A minibinder for a Sphingomonadaceae DUF2384 domain-containing protein

The surface that the binder covered was a group of short helices and the loops beside them, with small hydrophobic patches set among polar and charged side chains. It belonged to a DUF2384 domain-containing protein from Sphingomonadaceae, and the 84-residue binder lay across it with a four-stranded sheet.

Target sequence: MNRPFAKRFNAPRLSPPEAARQGSATNAALKALGATEAVRFLNAHHDGLGGRPIDLAVASAEGLLAVETHLSSLPRE

Starting binder: MKKHKLVADPEGPKGSWGIALIEMDKGAIFIRMSAPKKIINEFIKDLEKLLNLSDKELIKEIKKLIEKYEEKYPDADITMNIIN

This is the structural model for those sequences.
């Protein structure tokens, strides 16, 4: 099977580690907040974290750790 | 009634990233899309049409939907995670 020659579909997309971090952040947010609040949290600018949590998690392992640590620090309800 | 719950936010703070989360019987599907807001809203509306499918058929139809959007809008960046 020929590889696609349209590199925009493949090259700028998330690497396997980036995709894994996206999944990890999403899972942590879903478990901590539930679906509605997880979506709001991941996609909204967060002053304490310094950006959108989903972007921070995708960008680096350190960003993912910061997001996960923040979620772990939230009061339980 | 709808079988699955969809939560979507078509706009991030900068207006060009949307996310959707669909809860399934076992796990969830997360989708992130970078595209103009109008295209993200179209995608979310198409996701809503799929919410009565089984988990397996939902995953299959979402993958087809993503391929359709990537073909029609080659500058869109769409990622999908299956949670669980």
């Amino acid at each position: 099977m020929n590889r696609p020659f349209a590199k925009r579909f493949n090259a700028p997309r998330l690497s396997p580690p980036e995709a894994a971090r996206q999944g990890s952040a999403t899972n942590a947010a879903l478990k901590a907040l539930g679906a509605t609040e997880a979506v709001r949290f991941l996609n909204a600018h967060h002053d304490g974290l310094g950006g959108r949590p989903i972007d921070l998690a995708v960008a680096s392992a350190e960003g993912l750790l910061a997001v996960e640590t923040h979620l772990s620090s939230l009061p339980r309800e | 009634m709808k079988k699955h719950k969809l939560v979507a936010d078509p706009e991030g703070p900068k207006g060009s990233w949307g996310i959707a989360l669909i809860e399934m019987d076992k796990g969830a599907i997360f989708i992130r899309m970078s595209a103009p807001k109008k295209i993200i809203n179209e995608f979310i509306k198409d996701l809503e049409k799929l919410l009565n499918l089984s988990d397996k058929e939902l995953i299959k139809e979402i993958k087809k939907l993503i391929e359709k959007y990537e073909e029609k809008y080659p500058d869109a960046d769409i990622t999908m995670n299956i949670i669980n």

All structures, and all gains or losses in affinity, were computed rather than measured. Each candidate was made from the best design so far and compared with it, and every substitution was in the binder.

1. The first candidate had histidine in place of Ile19, isoleucine in place of Leu21 and isoleucine in place of Asn81. Ile19 and Leu21 had flanked the target's Val39, while Asn81 had hydrogen-bonded to its Gln22 and Ala19 backbone. Predicted affinity decreased, and no reliable pose emerged. Disturbed packing or the loss of the amide could have been responsible.

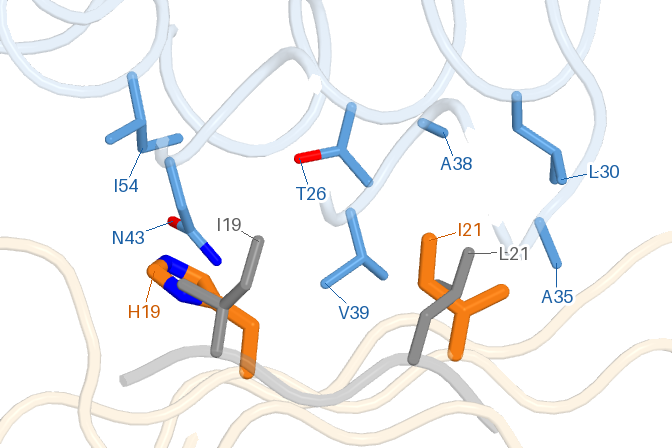
Histidine at binder position 19 and isoleucine at 21 near target Ala35, Val39 and Asn43, with old side chains gray, new ones orange and target residues blue. Dashes in these pictures mark polar contacts in a single prediction; the text follows the consensus of the predictions, so the two can differ.

2. Asparagine went in place of Val7, which had rested on the target's Ala35, Thr36 and Val39, and valine in place of Ile39, a helix residue with no lasting target contact. This candidate was predicted to bind better, and both substitutions were kept. Asn7 still packed on Ala35 and Thr36 and added a hydrogen bond to Thr36, plausibly a better match for that polar side chain.

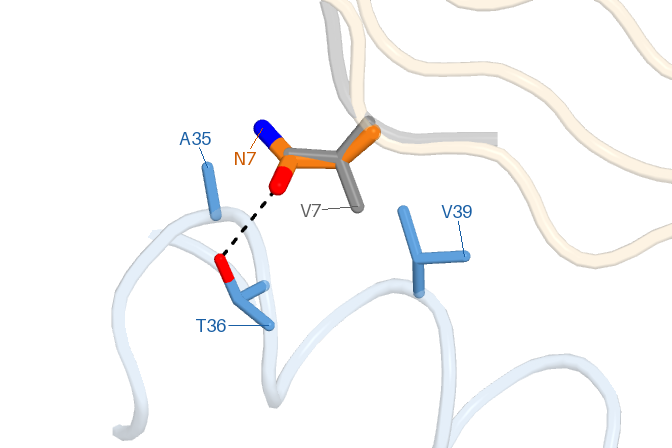
Asparagine in place of Val7, beside target Ala35, Thr36 and Val39.

3. Methionine in place of Lys5, which had no regular partner, came with glutamine in place of Arg32. The arginine had formed a salt bridge with the target's Asp55, hydrogen-bonded to Gln22 and packed on Ile54. Predicted affinity fell sharply, leaving no dependable pose. Neutral glutamine cannot form that salt bridge, which was the likeliest cause.

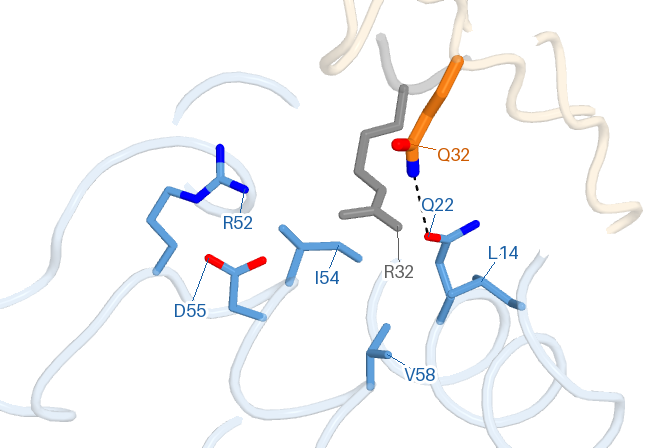
Glutamine in place of Arg32, with target Gln22, Arg52, Ile54 and Asp55.

4. This candidate carried asparagine in place of Ala8, which had grazed the target's Val39, and valine in place of Leu21, which had packed on its Ala35 and Val39. It was predicted to bind worse. Asn8 stayed marginal and Val21 lost Ala35, suggesting that valine was too short to span the patch.

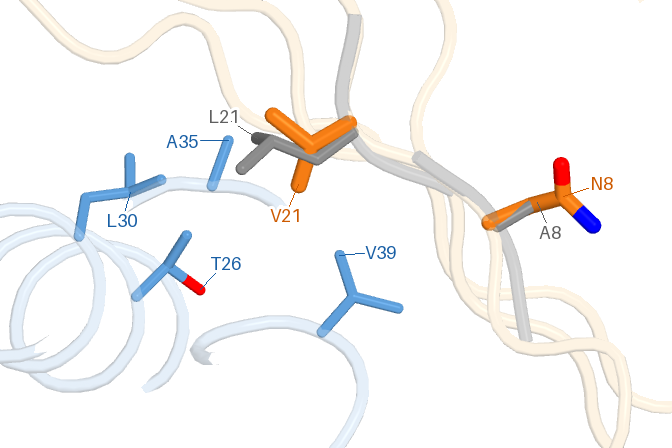
Valine at binder position 21 and asparagine at 8, near target Ala35 and Val39.

5. Leucine was tried in place of Lys5, off the interface, with valine in place of Ile83, which had covered the target's Gly23, Thr26 and Asn27. Predicted affinity decreased. Val83 no longer reached Asn27, and the binder's Asn7 lost its hydrogen bond to target Thr36. New packing elsewhere apparently did not compensate.

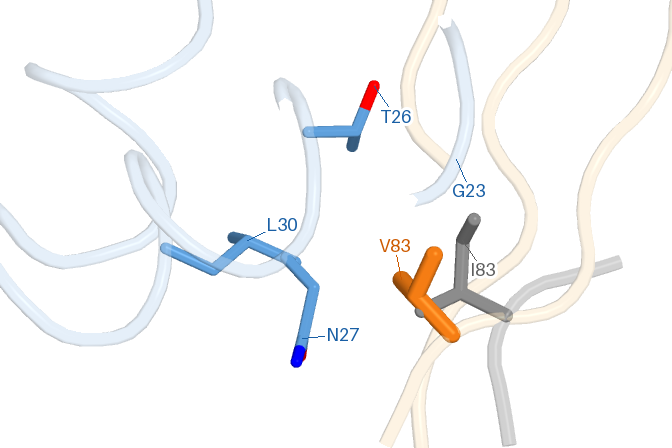
Valine in place of Ile83, against target Gly23, Thr26 and Asn27.

6. Histidine went in place of Asp9, tyrosine in place of Ile19 and phenylalanine in place of Leu21. Asp9 had hydrogen-bonded to the target's Asn43, and the other two had packed around its Val39. The candidate was predicted to bind much worse and could not be placed with confidence. Three rings may have crowded this closely fitted surface.

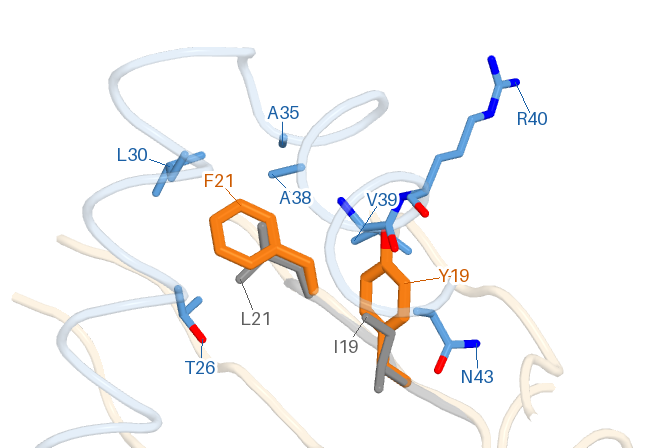
Tyrosine at binder position 19 and phenylalanine at 21, laid onto the earlier pose near target Ala35, Val39 and Asn43.

7. Leucine in place of Phe30 was paired with tyrosine in place of Glu70. Phe30 had packed on the target's Gln22, Thr26 and Ile54, and Glu70 had formed a salt bridge with its Arg13. Predicted affinity increased, and this became the best design so far. In a shifted pose, Leu30 kept Gln22 and Thr26, while Tyr70 only brushed Arg13. The smaller leucine may have let the sheet settle, although neither substitution was tested alone.

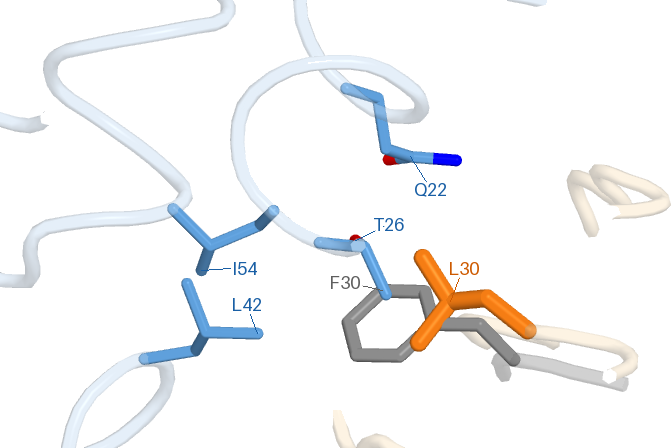
Leucine in place of Phe30, with target Gln22, Thr26 and Ile54.

8. Glutamate returned in place of Tyr70, which had lightly touched the target's Arg13, alongside valine in place of Ala76, a loop residue without a steady partner. The pair was predicted to bind worse. Neither new residue held a target contact, so the earlier salt bridge was not restored. The contacts offered little further explanation.

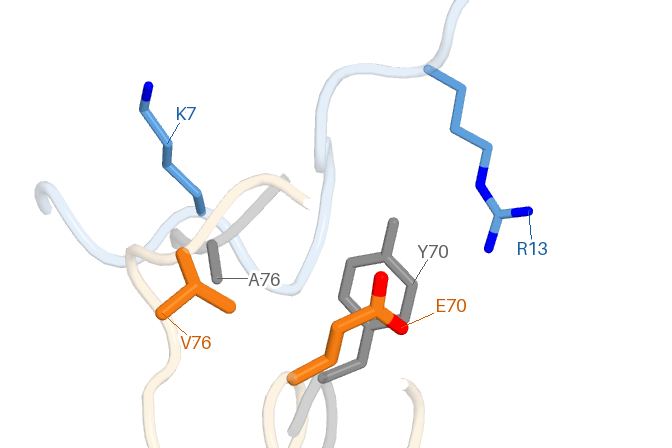
Glutamate at binder position 70 and valine at 76, with target Lys7 and Arg13.

9. The substitutions were phenylalanine in place of Trp17, isoleucine in place of Pro74 and lysine in place of Ile83. Trp17 had made a backbone hydrogen bond to the target's Arg52, Pro74 had no steady contact, and Ile83 had packed on target Thr26 and Asn27. Predicted affinity dropped steeply. The pose moved, Phe17 bonded to target Asn43 instead, and Lys83 touched only Gly23. Lost hydrophobic packing at position 83 may have contributed.

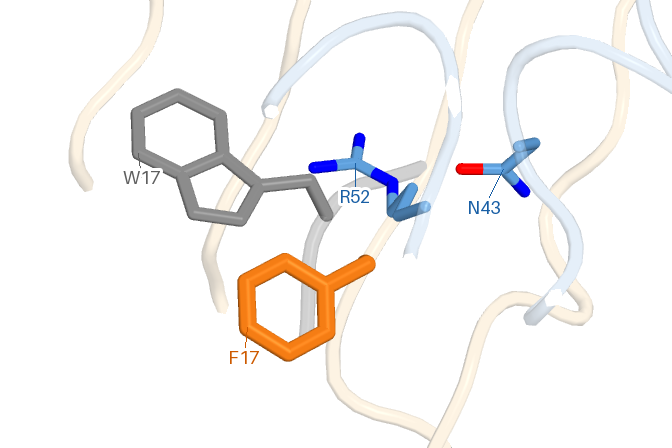
Phenylalanine in place of Trp17 near target Asn43 and Arg52, with the old binder laid onto the new pose.

10. Phenylalanine went in place of both Leu30 and Ile83, which had sat on the target's Thr26 and touched its Gln22 and Asn27, respectively. This candidate was predicted to bind far worse. The rings added contacts with target Ile54 and Gly23, but the pose shifted, perhaps because their bulk kept the sheet from seating well.

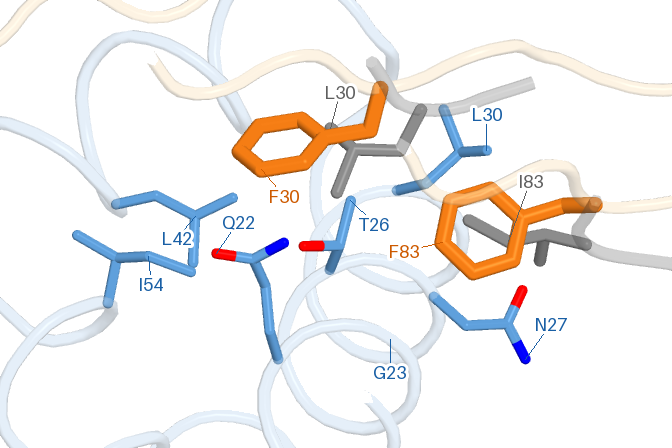
Phenylalanines at binder positions 30 and 83, around target Gln22, Gly23, Thr26 and Ile54.

11. Glycine in place of Pro13, which had skimmed the target's Arg52, accompanied phenylalanine in place of Leu21, then packed on target Leu30, Ala35 and Val39. The decrease in predicted affinity was large. Phe21 kept those partners and added Thr26, so lost packing there was not the explanation. The ring may have fitted awkwardly, or glycine may have loosened the loop.

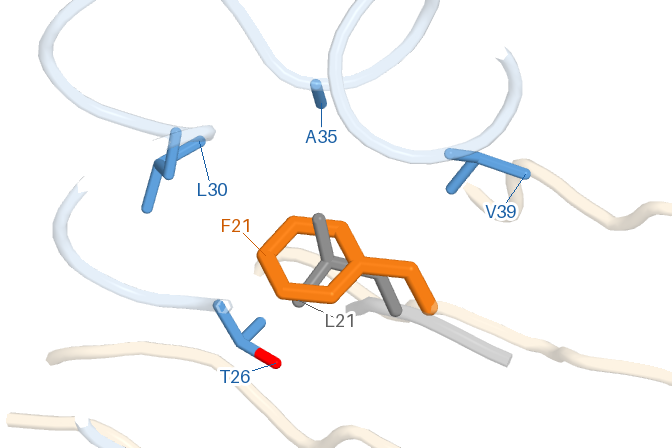
Phenylalanine in place of Leu21, among target Thr26, Leu30, Ala35 and Val39.

12. This candidate had phenylalanine in place of Tyr70, serine in place of Ala76 and arginine in place of Asn81. The first two had made little or no target contact, whereas Asn81 had hydrogen-bonded to the target's Gln22 and Ala19 backbone. It was predicted to bind much worse. Arg81 kept the bond to Ala19, but as the pose shifted, both it and the binder's Thr79 lost Gln22. Arginine was probably too long for that network.

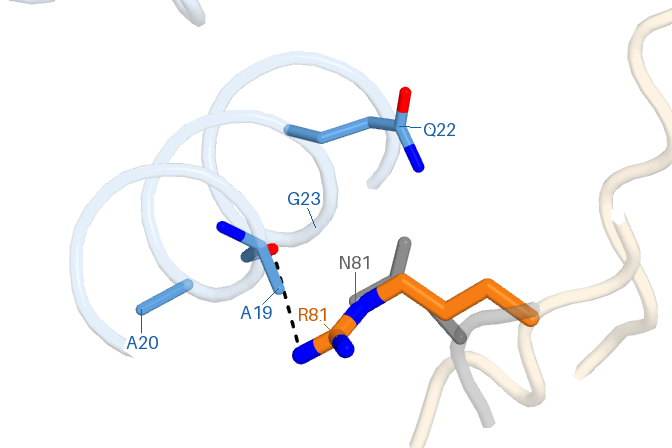
Arginine in place of Asn81, beside target Ala19, Gln22 and Gly23.

13. Arginine went in place of Leu30, which had packed on the target's Gln22 and Thr26, and leucine in place of Asp75, which had no steady partner. Predicted affinity decreased greatly, and no credible pose was found. Burying a long, charged side chain beneath the sheet was probably costly.

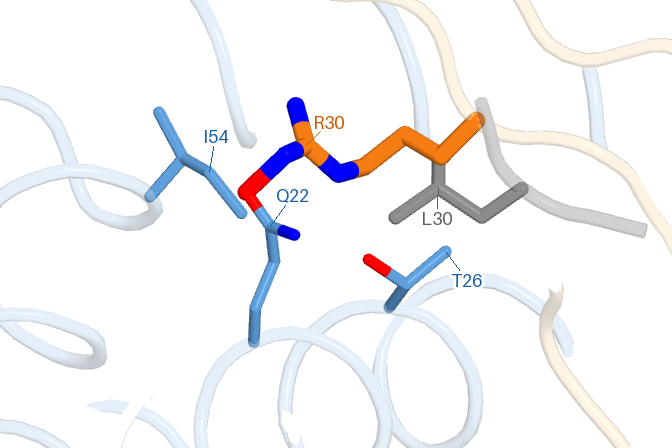
Arginine in place of Leu30, with target Gln22, Thr26 and Ile54.

14. Glutamate in place of Asp9, a hydrogen-bond partner of the target's Asn43, came with serine in place of Asp77, which had just reached its Arg13. The candidate was predicted to bind worse. In an altered pose, Ser77 lost contact, and Glu9 packed on target Val39 and Asn43 without the hydrogen bond. The extra methylene likely misplaced the carboxylate.

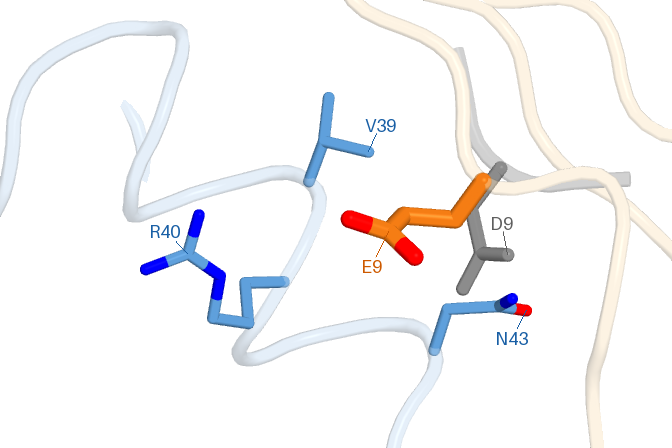
Glutamate in place of Asp9, near target Val39, Arg40 and Asn43.

15. Glutamate in place of Asp9 was combined with glutamine in place of Glu11 and alanine in place of Ile83. Asp9 and the Glu11 backbone had bonded to the target's Asn43, and Ile83 had packed on its Thr26 and Asn27. Predicted affinity fell markedly. The pose changed, both bonds disappeared and Ala83 reached only Thr26, which probably weakened two separate parts of the interface.

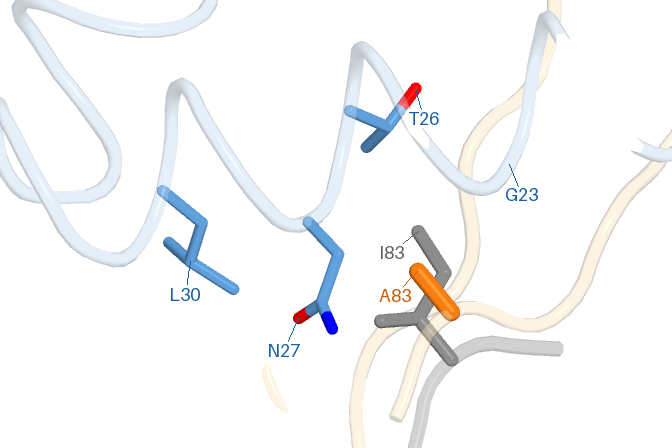
Alanine in place of Ile83, facing target Gly23, Thr26 and Asn27.

16. Valine went in place of Ala76, and glutamate in place of both Asp77 and Thr79. Ala76 had no steady partner, Asp77 had grazed the target's Arg13, and Thr79 had packed on its Leu14 and hydrogen-bonded to Gln22. The candidate was predicted to bind far worse. Both glutamates formed salt bridges with Arg13, but the bond from position 79 to Gln22 was gone. Such charge pairs, probably exposed to water, may have been poor compensation.

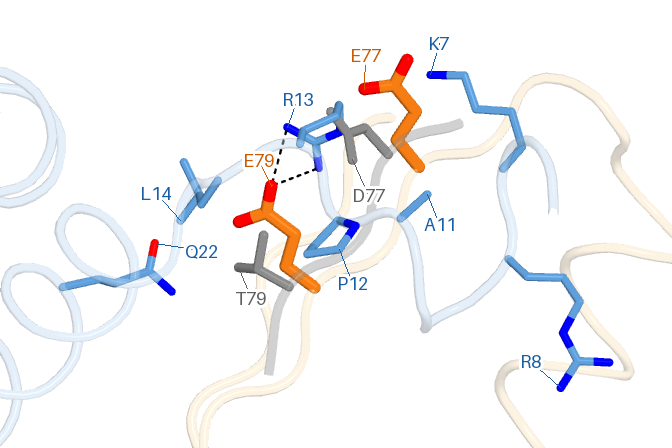
Glutamates at binder positions 77 and 79, with target Arg13, Leu14 and Gln22.

17. Threonine was put in place of both Asn7, which had hydrogen-bonded to the target's Thr36, and Leu30, which had packed on its Gln22 and Thr26. Predicted affinity showed a large decrease. The pose shifted and Thr7 lost Thr36, while Thr30 gained a hydrogen bond to Thr26. That bond apparently could not offset the shorter reach at both positions.

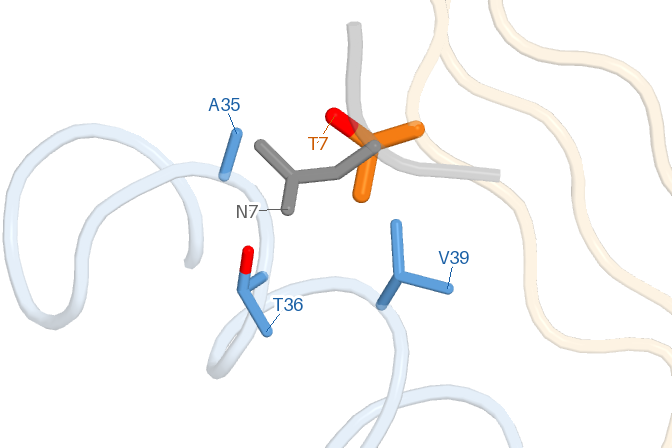
Threonine in place of Asn7, beside target Ala35, Thr36 and Val39.

18. This candidate had lysine in place of Trp17, aspartate in place of Pro36 and asparagine in place of Asp77. Trp17 had bonded through its backbone to the target's Arg52, Pro36 had no steady contact, and Asp77 had brushed target Arg13. It was predicted to bind better, and all three were kept. In the shifted pose, Lys17 packed on Arg52 despite their like charges, and the backbones of Lys17 and Asp9 bonded to target Asn43. Asp36 stayed off the interface, and Asn77 grazed target Ala11. The reseating may have helped, but no single substitution could be credited.

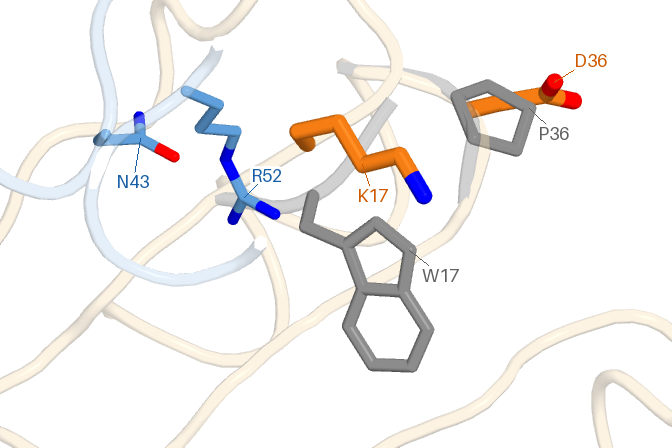
Lysine at binder position 17 and aspartate at 36, with target Asn43 and Arg52 and the old binder laid onto the new pose.

Candidate 18 was the best overall, with a confidently modelled interface, and was predicted to bind far better than the starting design. It carried Asn7, Lys17, Leu30, Asp36, Val39, Tyr70 and Asn77.

Final binder: MKKHKLNADPEGPKGSKGIALIEMDKGAILIRMSADKKVINEFIKDLEKLLNLSDKELIKEIKKLIEKYYEKYPDANITMNIIN

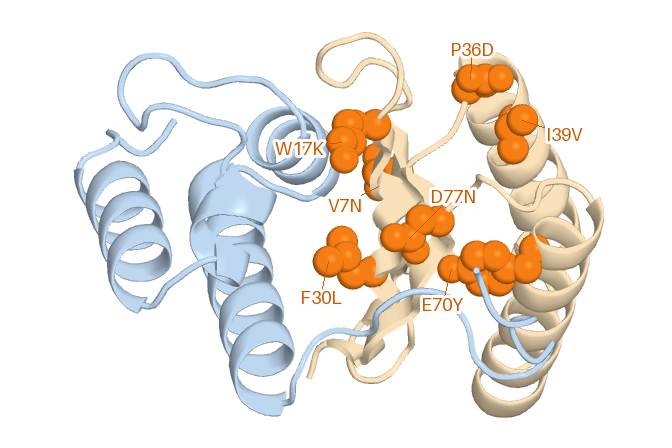
The final complex, with the target pale blue, the binder pale orange and the side chains that differ from the start as orange spheres.

The predictions favored a sheet with medium-sized aliphatic side chains: Ile19 and Leu21 around the target's Val39, and Leu30 and Ile83 along the target helix running from Gln22 to Asn27. Around these they favored polar groups of the right length, with Asn7 meeting target Thr36, Asp9 meeting Asn43, Asn81 meeting Gln22, and Arg32 bridging Gln22 and Asp55. Threonine at binder position 79, tyrosine at 70 and lysine at 17 also belonged to the preferred combination.

Since substitutions always came in groups, these preferences remained inferences. The predictions argued against aromatic, charged or shortened side chains at the aliphatic positions, against lengthening Asp9 or Asn81, and against removing the charge of Arg32. Extra contacts, including salt bridges to the target's Arg13, did not by themselves raise predicted affinity.